# Mutating a minibinder against a bacterial ArsR family transcriptional regulator

Target sequence: MRPDHDPPPERPDGCCNPGMQPRISGELAQALSADLAILGHPIRLQILDMLAQRAGHVCVCDLEAALPVKQPTISHHLKLLREAGLIGVERQGLWAYYFVRSEALESLRERLLQHLSLLR

Starting minibinder: MSEREYKRYINEGFGIFMDQFPEEVEREIKRRSRERGVTDQSSPAFTEIMMELQEKYRERIEKIVF

Predicted starting complex, target first:
């Protein structure tokens, strides 16, 4: 009566449906995951919030005064945001001033909203 | 120059240094984070790693900013 290969304990219908396929391709899933990872850190979210409040430019010392991390850590997160294209930097001599790239941030928002709508 | 002004130059210089040597710095951040089990880059432990790297690279940073 028992087969040579014992199946796992019975589950409700639907847990053994081998015909299912993801709607999000592996490539899209990886790109979406990378987009989410850029925003998925509290310090980076707070940095973006502070930069978005200023029409002008914000320096690292302004960020250190408001955030619970030291300047080298802030500089690390700023670098990650710059590499993602979400913020820019303008240097006047040695001093760096950071700003939001509005079109890039809007594009990221649109990509996230578009693809996350599949998860309904 | 004052100690406060010197620290400001070093802090700005470290930002430039990380742009000039991104693979070296990333490798050191990952190595030290792994060795200490640090996964939260807002934690005091991560800040200690970044302060250590700033000190490790201080002479090279000084050549950039001075």
């Amino acid at each position: 009566m028992r087969p040579d290969h014992d199946p796992p304990p019975e589950r409700p219908d639907g847990c053994c449906n081998p015909g299912m396929q993801p709607r999000i391709s592996g490539e899209l899933a990886q790109a979406l995951s990378a987009d989410l990872a850029i925003l998925g850190h509290p310090i980076r979210l707070q940095i973006l919030d502070m930069l978005a409040q200023r029409a002008g430019h914000v320096c690292v010392c302004d960020l250190e005064a408001a955030l619970p991390v030291k300047q080298p850590t802030i500089s690390h997160h700023l670098k990650l945001l710059r590499e993602a294209g979400l913020i820019g930097v303008e240097r006047q001599g040695l001093w760096a001033y950071y700003f939001v790239r509005s079109e890039a941030l809007e594009s990221l928002r649109e990509r996230l909203l578009q693809h996350l709508s599949l998860l309904r | 120059m004052s100690e406060r002004e010197y620290k400001r130059y070093i802090n700005e210089g470290f930002g430039i240094f990380m742009d000039q040597f991104p693979e070296e710095v990333e490798r050191e951040i990952k190595r030290r984070s792994r060795e200490r089990g640090v996964t939260d880059q807002s934690s005091p432990a991560f800040t200690e790693i970044m302060m250590e790297l700033q000190e490790k690279y201080r002479e090279r940073i000084e050549k950039i900013v001075f």

All structures here were computed, and every verdict on binding came from a prediction of interface quality, not a measurement.

## Step 1: glutamate 12 to lysine

Binder Glu12, in helix 1, lay against the target's Leu94 and Trp95 and hydrogen bonded to its Ala96 backbone. With lysine there, predicted affinity fell sharply, and the starting design remained the parent. No reliable binding arrangement emerged. Lysine cannot accept a hydrogen bond as a carboxylate does, so it probably removed an anchor.

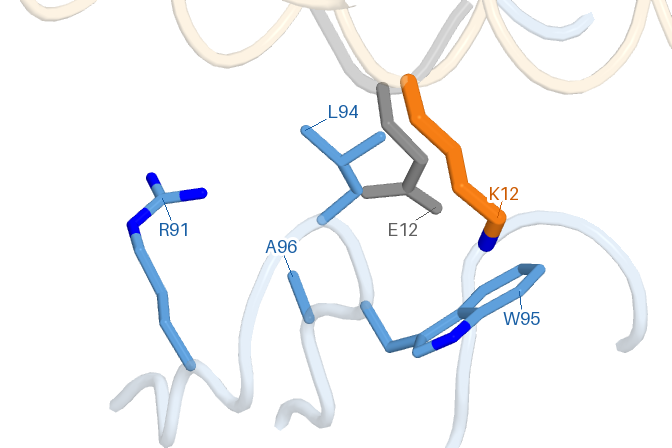
Glutamate 12 to lysine near target Leu94, Trp95 and Ala96, with the old side chain gray, the new one orange and target residues blue. These views use one predicted model apiece and draw its polar contacts as dashes; the description keeps to bonds found in a majority of the models.

## Step 2: glutamine 41 to glutamate

The binder's loop residue Gln41 touched target His41 and hydrogen bonded to His76 and, through backbone, His77. Predicted affinity rose, making this the new parent. Glu41 preserved those contacts and added a salt bridge to target Arg44, which may explain the gain in this background.

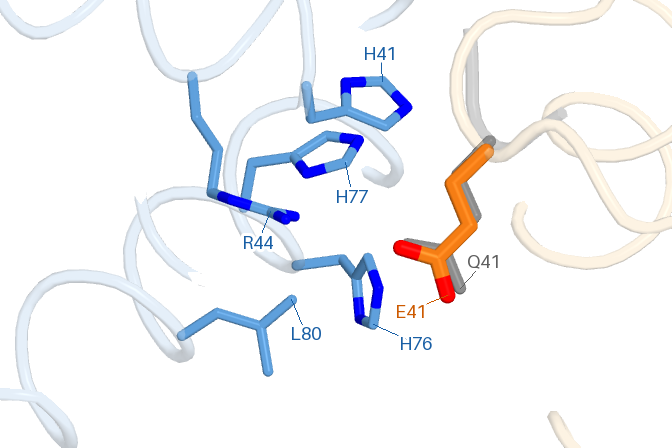
Glutamine 41 to glutamate beside target His41, Arg44, His76 and His77.

## Step 3: asparagine 11 to aspartate, glutamate 41 to methionine

Binder Asn11, in helix 1, rested on target Gln71, while Glu41 engaged Arg44 and the histidines. The pair was predicted to be harmful and was dropped. Asp11 still touched Gln71, but Met41 traded polar bonds for packing against target His41, His77 and Leu80. That trade is a plausible cause, though neither mutation was tested alone.

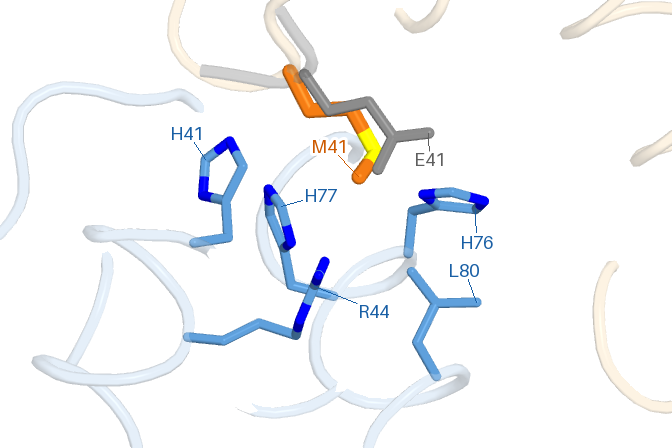
Glutamate 41 to methionine among target His41, His76, His77 and Leu80.

## Step 4: arginine 8 to glutamate, methionine 18 to leucine

In binder helix 1, Arg8 leaned on target Trp95, and Met18 on Ser75 and Lys79. Together the mutations raised predicted affinity, and both were carried forward. The new residues kept the same partners, while Glu41 lost its salt bridge, so the contacts did not explain the gain. Leucine's lower flexibility or reduced positive charge near a basic surface could have contributed.

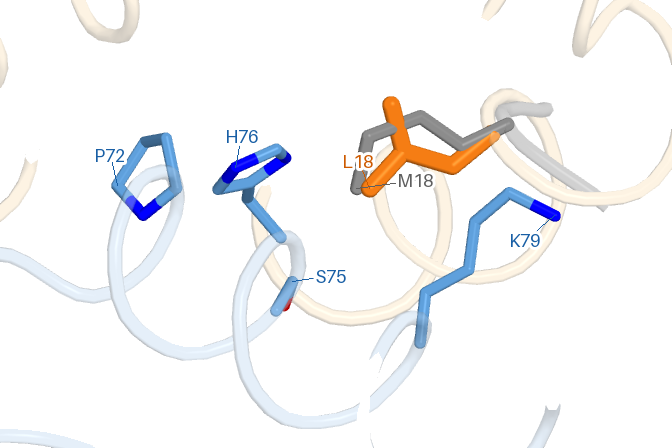
Methionine 18 to leucine next to target Ser75 and Lys79.

## Step 5: glutamine 54 to serine

Gln54, in binder helix 3, contacted target Pro72. The mutation lowered predicted affinity, so the parent stayed. Ser54 still reached Pro72, and Glu41 even regained its bridge to target Arg44. The shorter side chain perhaps covered the proline ring less well.

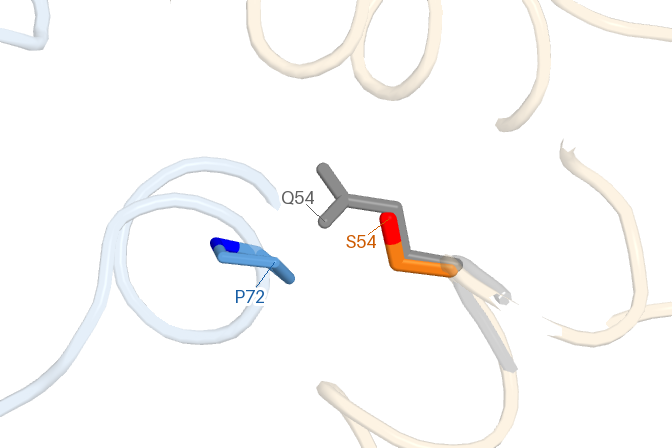
Glutamine 54 to serine beside target Pro72.

## Step 6: glutamate 41 to methionine, valine 65 to threonine

Binder Glu41 hydrogen bonded to target His76 and His77, and Val65, in helix 3, met target Leu94. This combination was predicted to be very harmful and was discarded. Met41 lost those bonds, despite packing near Leu80 and making a backbone hydrogen bond to target His41. Thr65 put a hydroxyl near the greasy Leu94, and binder Thr47 lost its bond to target Thr73. Any of these could have contributed.

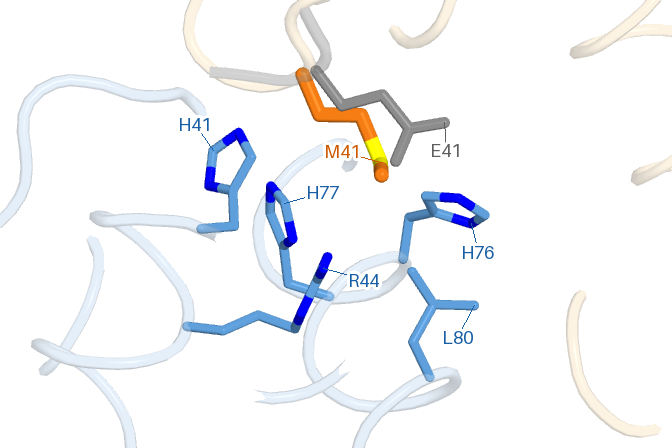
Glutamate 41 to methionine near target His41, His76, His77 and Leu80.

## Step 7: tyrosine 9 to isoleucine

Tyr9, in binder helix 1, sat against target Leu94 and Trp95. Isoleucine was predicted to be harmless but no improvement, so tyrosine stayed. Ile9 touched the same residues, suggesting that hydrophobic bulk mattered more than the ring or hydroxyl.

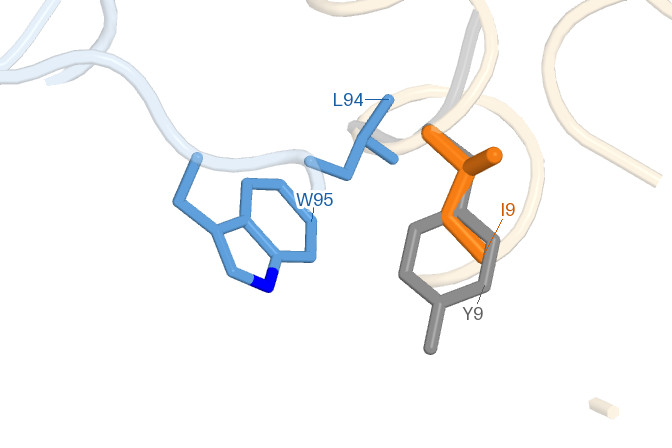
Tyrosine 9 to isoleucine against target Leu94 and Trp95.

## Step 8: threonine 47 to aspartate

Binder Thr47, in helix 3, touched target Lys70 and hydrogen bonded to Thr73. Predicted affinity rose, and the variant became the parent. Asp47 kept these contacts, reached Val69 and added a hydrogen bond to the Lys70 backbone. A carboxylate can accept bonds from several donors, which likely suited this spot where a target loop enters a helix. Binder Ile16 also gained contact with target Arg91.

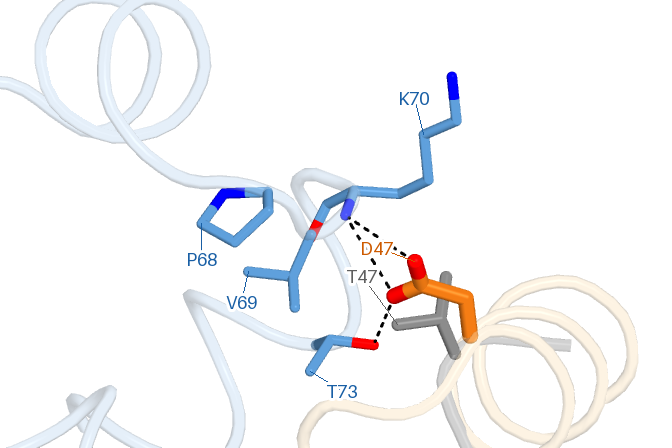
Threonine 47 to aspartate beside target Val69, Lys70 and Thr73.

## Step 9: leucine 18 to asparagine, phenylalanine 46 to leucine

Binder Leu18 covered target Ser75 and Lys79, while Phe46, in helix 3, lay on Thr73 and His76. Predicted affinity fell, and neither mutation was kept. Leu46 retained its partners, but Asn18 lost Ser75, and binder Glu41 let go of His76 and His77. Reduced nonpolar coverage of this target helix may have loosened the binder's loop.

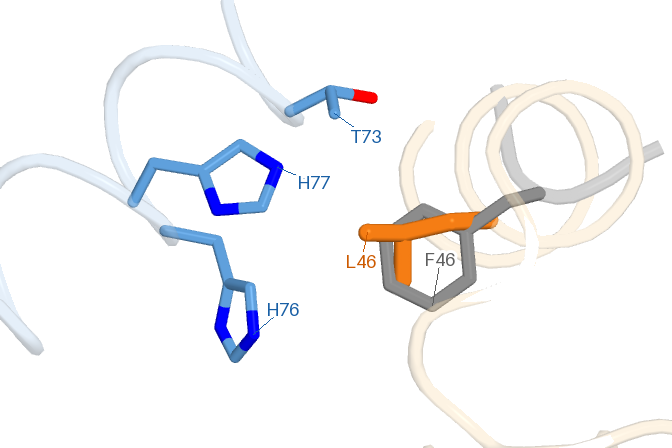
Phenylalanine 46 to leucine near target Thr73, His76 and His77.

## Step 10: isoleucine 29 to tyrosine

Ile29, in binder helix 2, only grazed target His76. Predicted affinity held steady, as did the parent. The larger Tyr29 did settle against His76, but extra contact at this edge apparently added little.

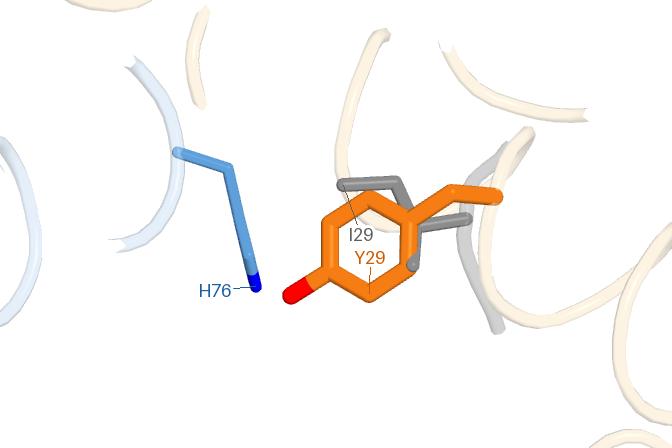
Isoleucine 29 to tyrosine near target His76.

## Step 11: glutamate 8 to alanine

Binder Glu8 rested on target Trp95. Trimming it was predicted to be harmless, and the parent was retained. Ala8 still touched Trp95, so the carboxylate seemed dispensable. Any contribution from this position in step 4 may have come from removing arginine.

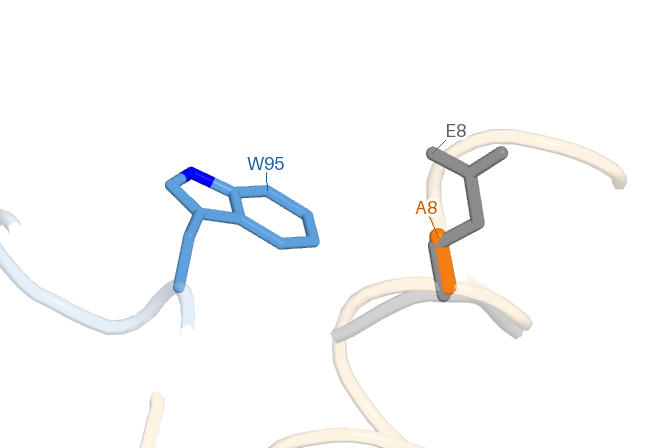
Glutamate 8 to alanine against target Trp95.

## Step 12: glutamate 41 to glutamine

Binder Glu41 was hydrogen bonded to target His76 and His77, with no salt bridge in this parent. The reversion left predicted affinity about level, and glutamate stayed. Gln41 made the same bonds and also touched target His41. In this background, hydrogen bonding appeared to matter more than charge.

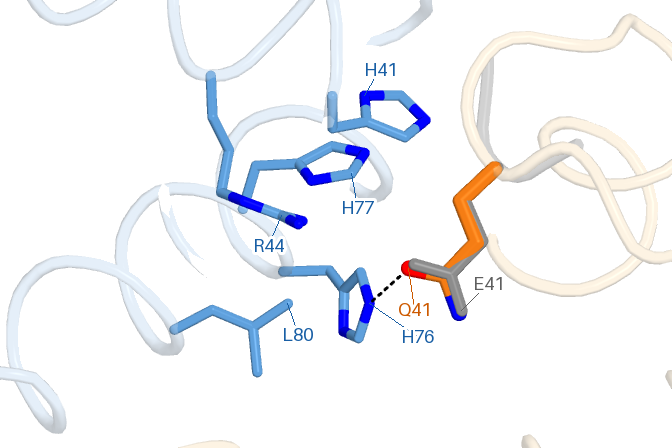
Glutamate 41 to glutamine among target His41, His76 and His77.

## Step 13: phenylalanine 46 to isoleucine

The ring of binder Phe46 lay across target Thr73 and His76. Isoleucine was predicted to be harmful and was not adopted. Ile46 hardly reached Thr73 and missed His76, while binder Glu41 exchanged His76 for target His41 and Arg44. A side chain branched close to the backbone probably filled the space poorly.

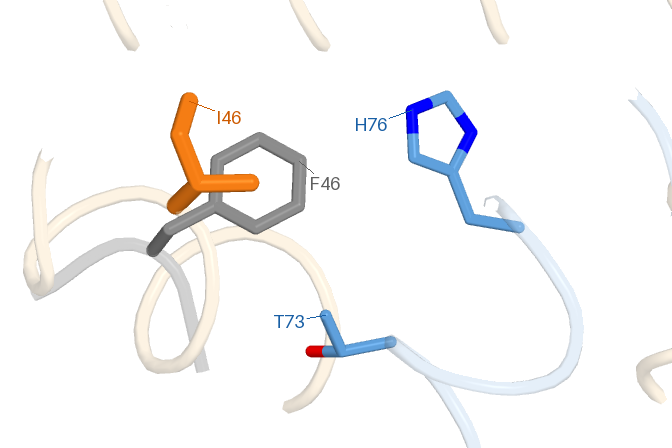
Phenylalanine 46 to isoleucine by target Thr73 and His76.

## Step 14: asparagine 11 to phenylalanine

Binder Asn11 touched and hydrogen bonded to target Gln71. Down went predicted affinity, leaving the parent in place. Phe11 packed against Gln71 and target Val60 but could not form the hydrogen bond, which the extra nonpolar contact apparently failed to replace.

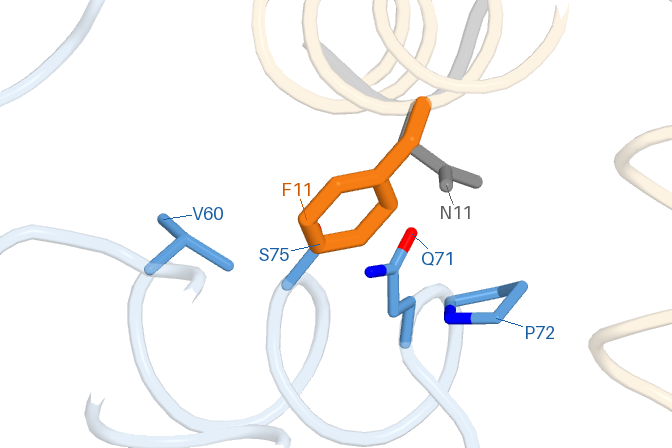
Asparagine 11 to phenylalanine near target Val60 and Gln71.

## Step 15: glutamate 8 to aspartate, phenylalanine 46 to leucine

Binder Glu8 contacted target Trp95, and Phe46 contacted Thr73 and His76. The pair was predicted to be harmless, with no gain to carry forward. Asp8 stayed on Trp95, and Leu46 touched only Thr73. Binder Glu41 lost its bond to His77 but kept the one to His76 and picked up target His41 and Arg44. Leucine thus seemed tolerable, which cast suspicion on Asn18 in step 9 without proving it responsible.

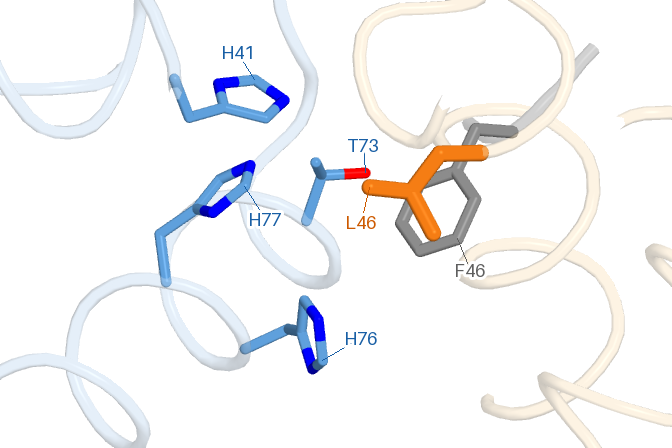
Phenylalanine 46 to leucine near target His41, Thr73, His76 and His77.

## Step 16: glutamate 12 to isoleucine, methionine 51 to tryptophan

Binder Glu12 bonded to the target's Ala96 backbone beside Leu94 and Trp95, while Met51, in helix 3, touched Pro72. The double mutation lowered predicted affinity and was set aside. Ile12 kept the packing without the hydrogen bond, and Trp51 added target Lys70. Binder Tyr9 and Val65 slipped off Trp95 and Leu94, respectively. Losing the Ala96 bond would fit step 1, although tryptophan's bulk could also have been responsible.

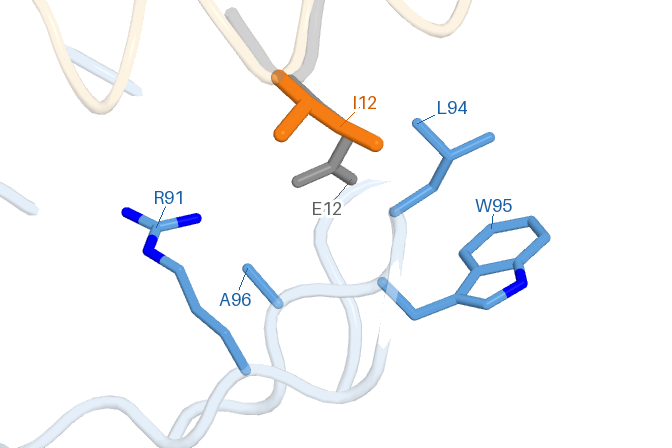
Glutamate 12 to isoleucine beside target Leu94, Trp95 and Ala96.

## Step 17: phenylalanine 46 to tryptophan

Binder Phe46 again began on target Thr73 and His76. With the larger ring, predicted affinity fell, so phenylalanine remained. Trp46 kept both partners, but binder Glu41 left His76 and gained contacts with target His41 and Arg44. The indole may have crowded the loop.

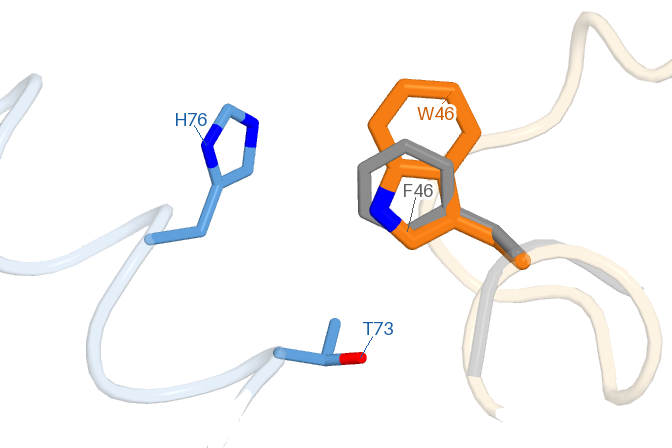
Phenylalanine 46 to tryptophan against target Thr73 and His76.

## Step 18: phenylalanine 46 to tyrosine

This mutation added a hydroxyl to the binder ring that touched target Thr73 and His76. It was predicted to be harmful, and the parent stood. Tyr46 and binder Glu26 both hydrogen bonded to His76, while Glu41 lost its bonds to His76 and His77. The new bonds seemingly displaced a better arrangement.

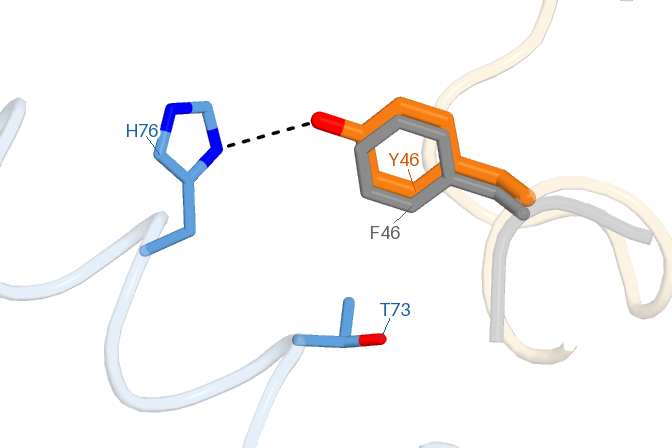
Phenylalanine 46 to tyrosine beside target Thr73 and His76.

## The final design

The best design came from step 8 and carried arginine 8 to glutamate, methionine 18 to leucine, glutamine 41 to glutamate and threonine 47 to aspartate. Its interface was modelled with confidence, and predicted affinity had risen greatly from the start.

Final sequence: MSEREYKEYINEGFGIFLDQFPEEVEREIKRRSRERGVTDESSPAFDEIMMELQEKYRERIEKIVF

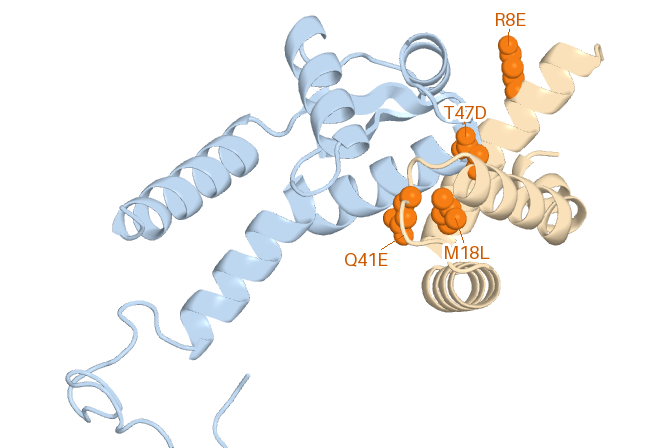
The final complex, with the target pale blue, the binder pale orange and side chains that differ from the start as orange spheres.

## What this target wants from a binder

The predictions favored well-placed polar anchors on the binder: Glu12 for the target's Ala96 backbone, Asn11 for Gln71, Asp47 for Lys70 and Thr73, and glutamate or glutamine at 41 for His76 and His77. Binder Asp19 also paired with target Arg82 but was never varied.

Between the anchors, they favored snug packing. Binder Phe46 suited target Thr73 and His76, with leucine tolerated in one pairing. Every variant at 46 with lower predicted affinity also lost the Glu41 hydrogen bond to His76. Binder Leu18 covered target Ser75 and Lys79, while Phe14, Met50, Met51 and Gln54 surrounded target Pro72. Binder positions 8, 9 and 29 were more forgiving.

The predictions argued against lysine at binder position 12, phenylalanine at 11, serine at 54, and isoleucine, tryptophan or tyrosine at 46. Methionine at 41, asparagine at 18 and isoleucine at 12 also looked unfavorable, though each was seen only alongside another mutation.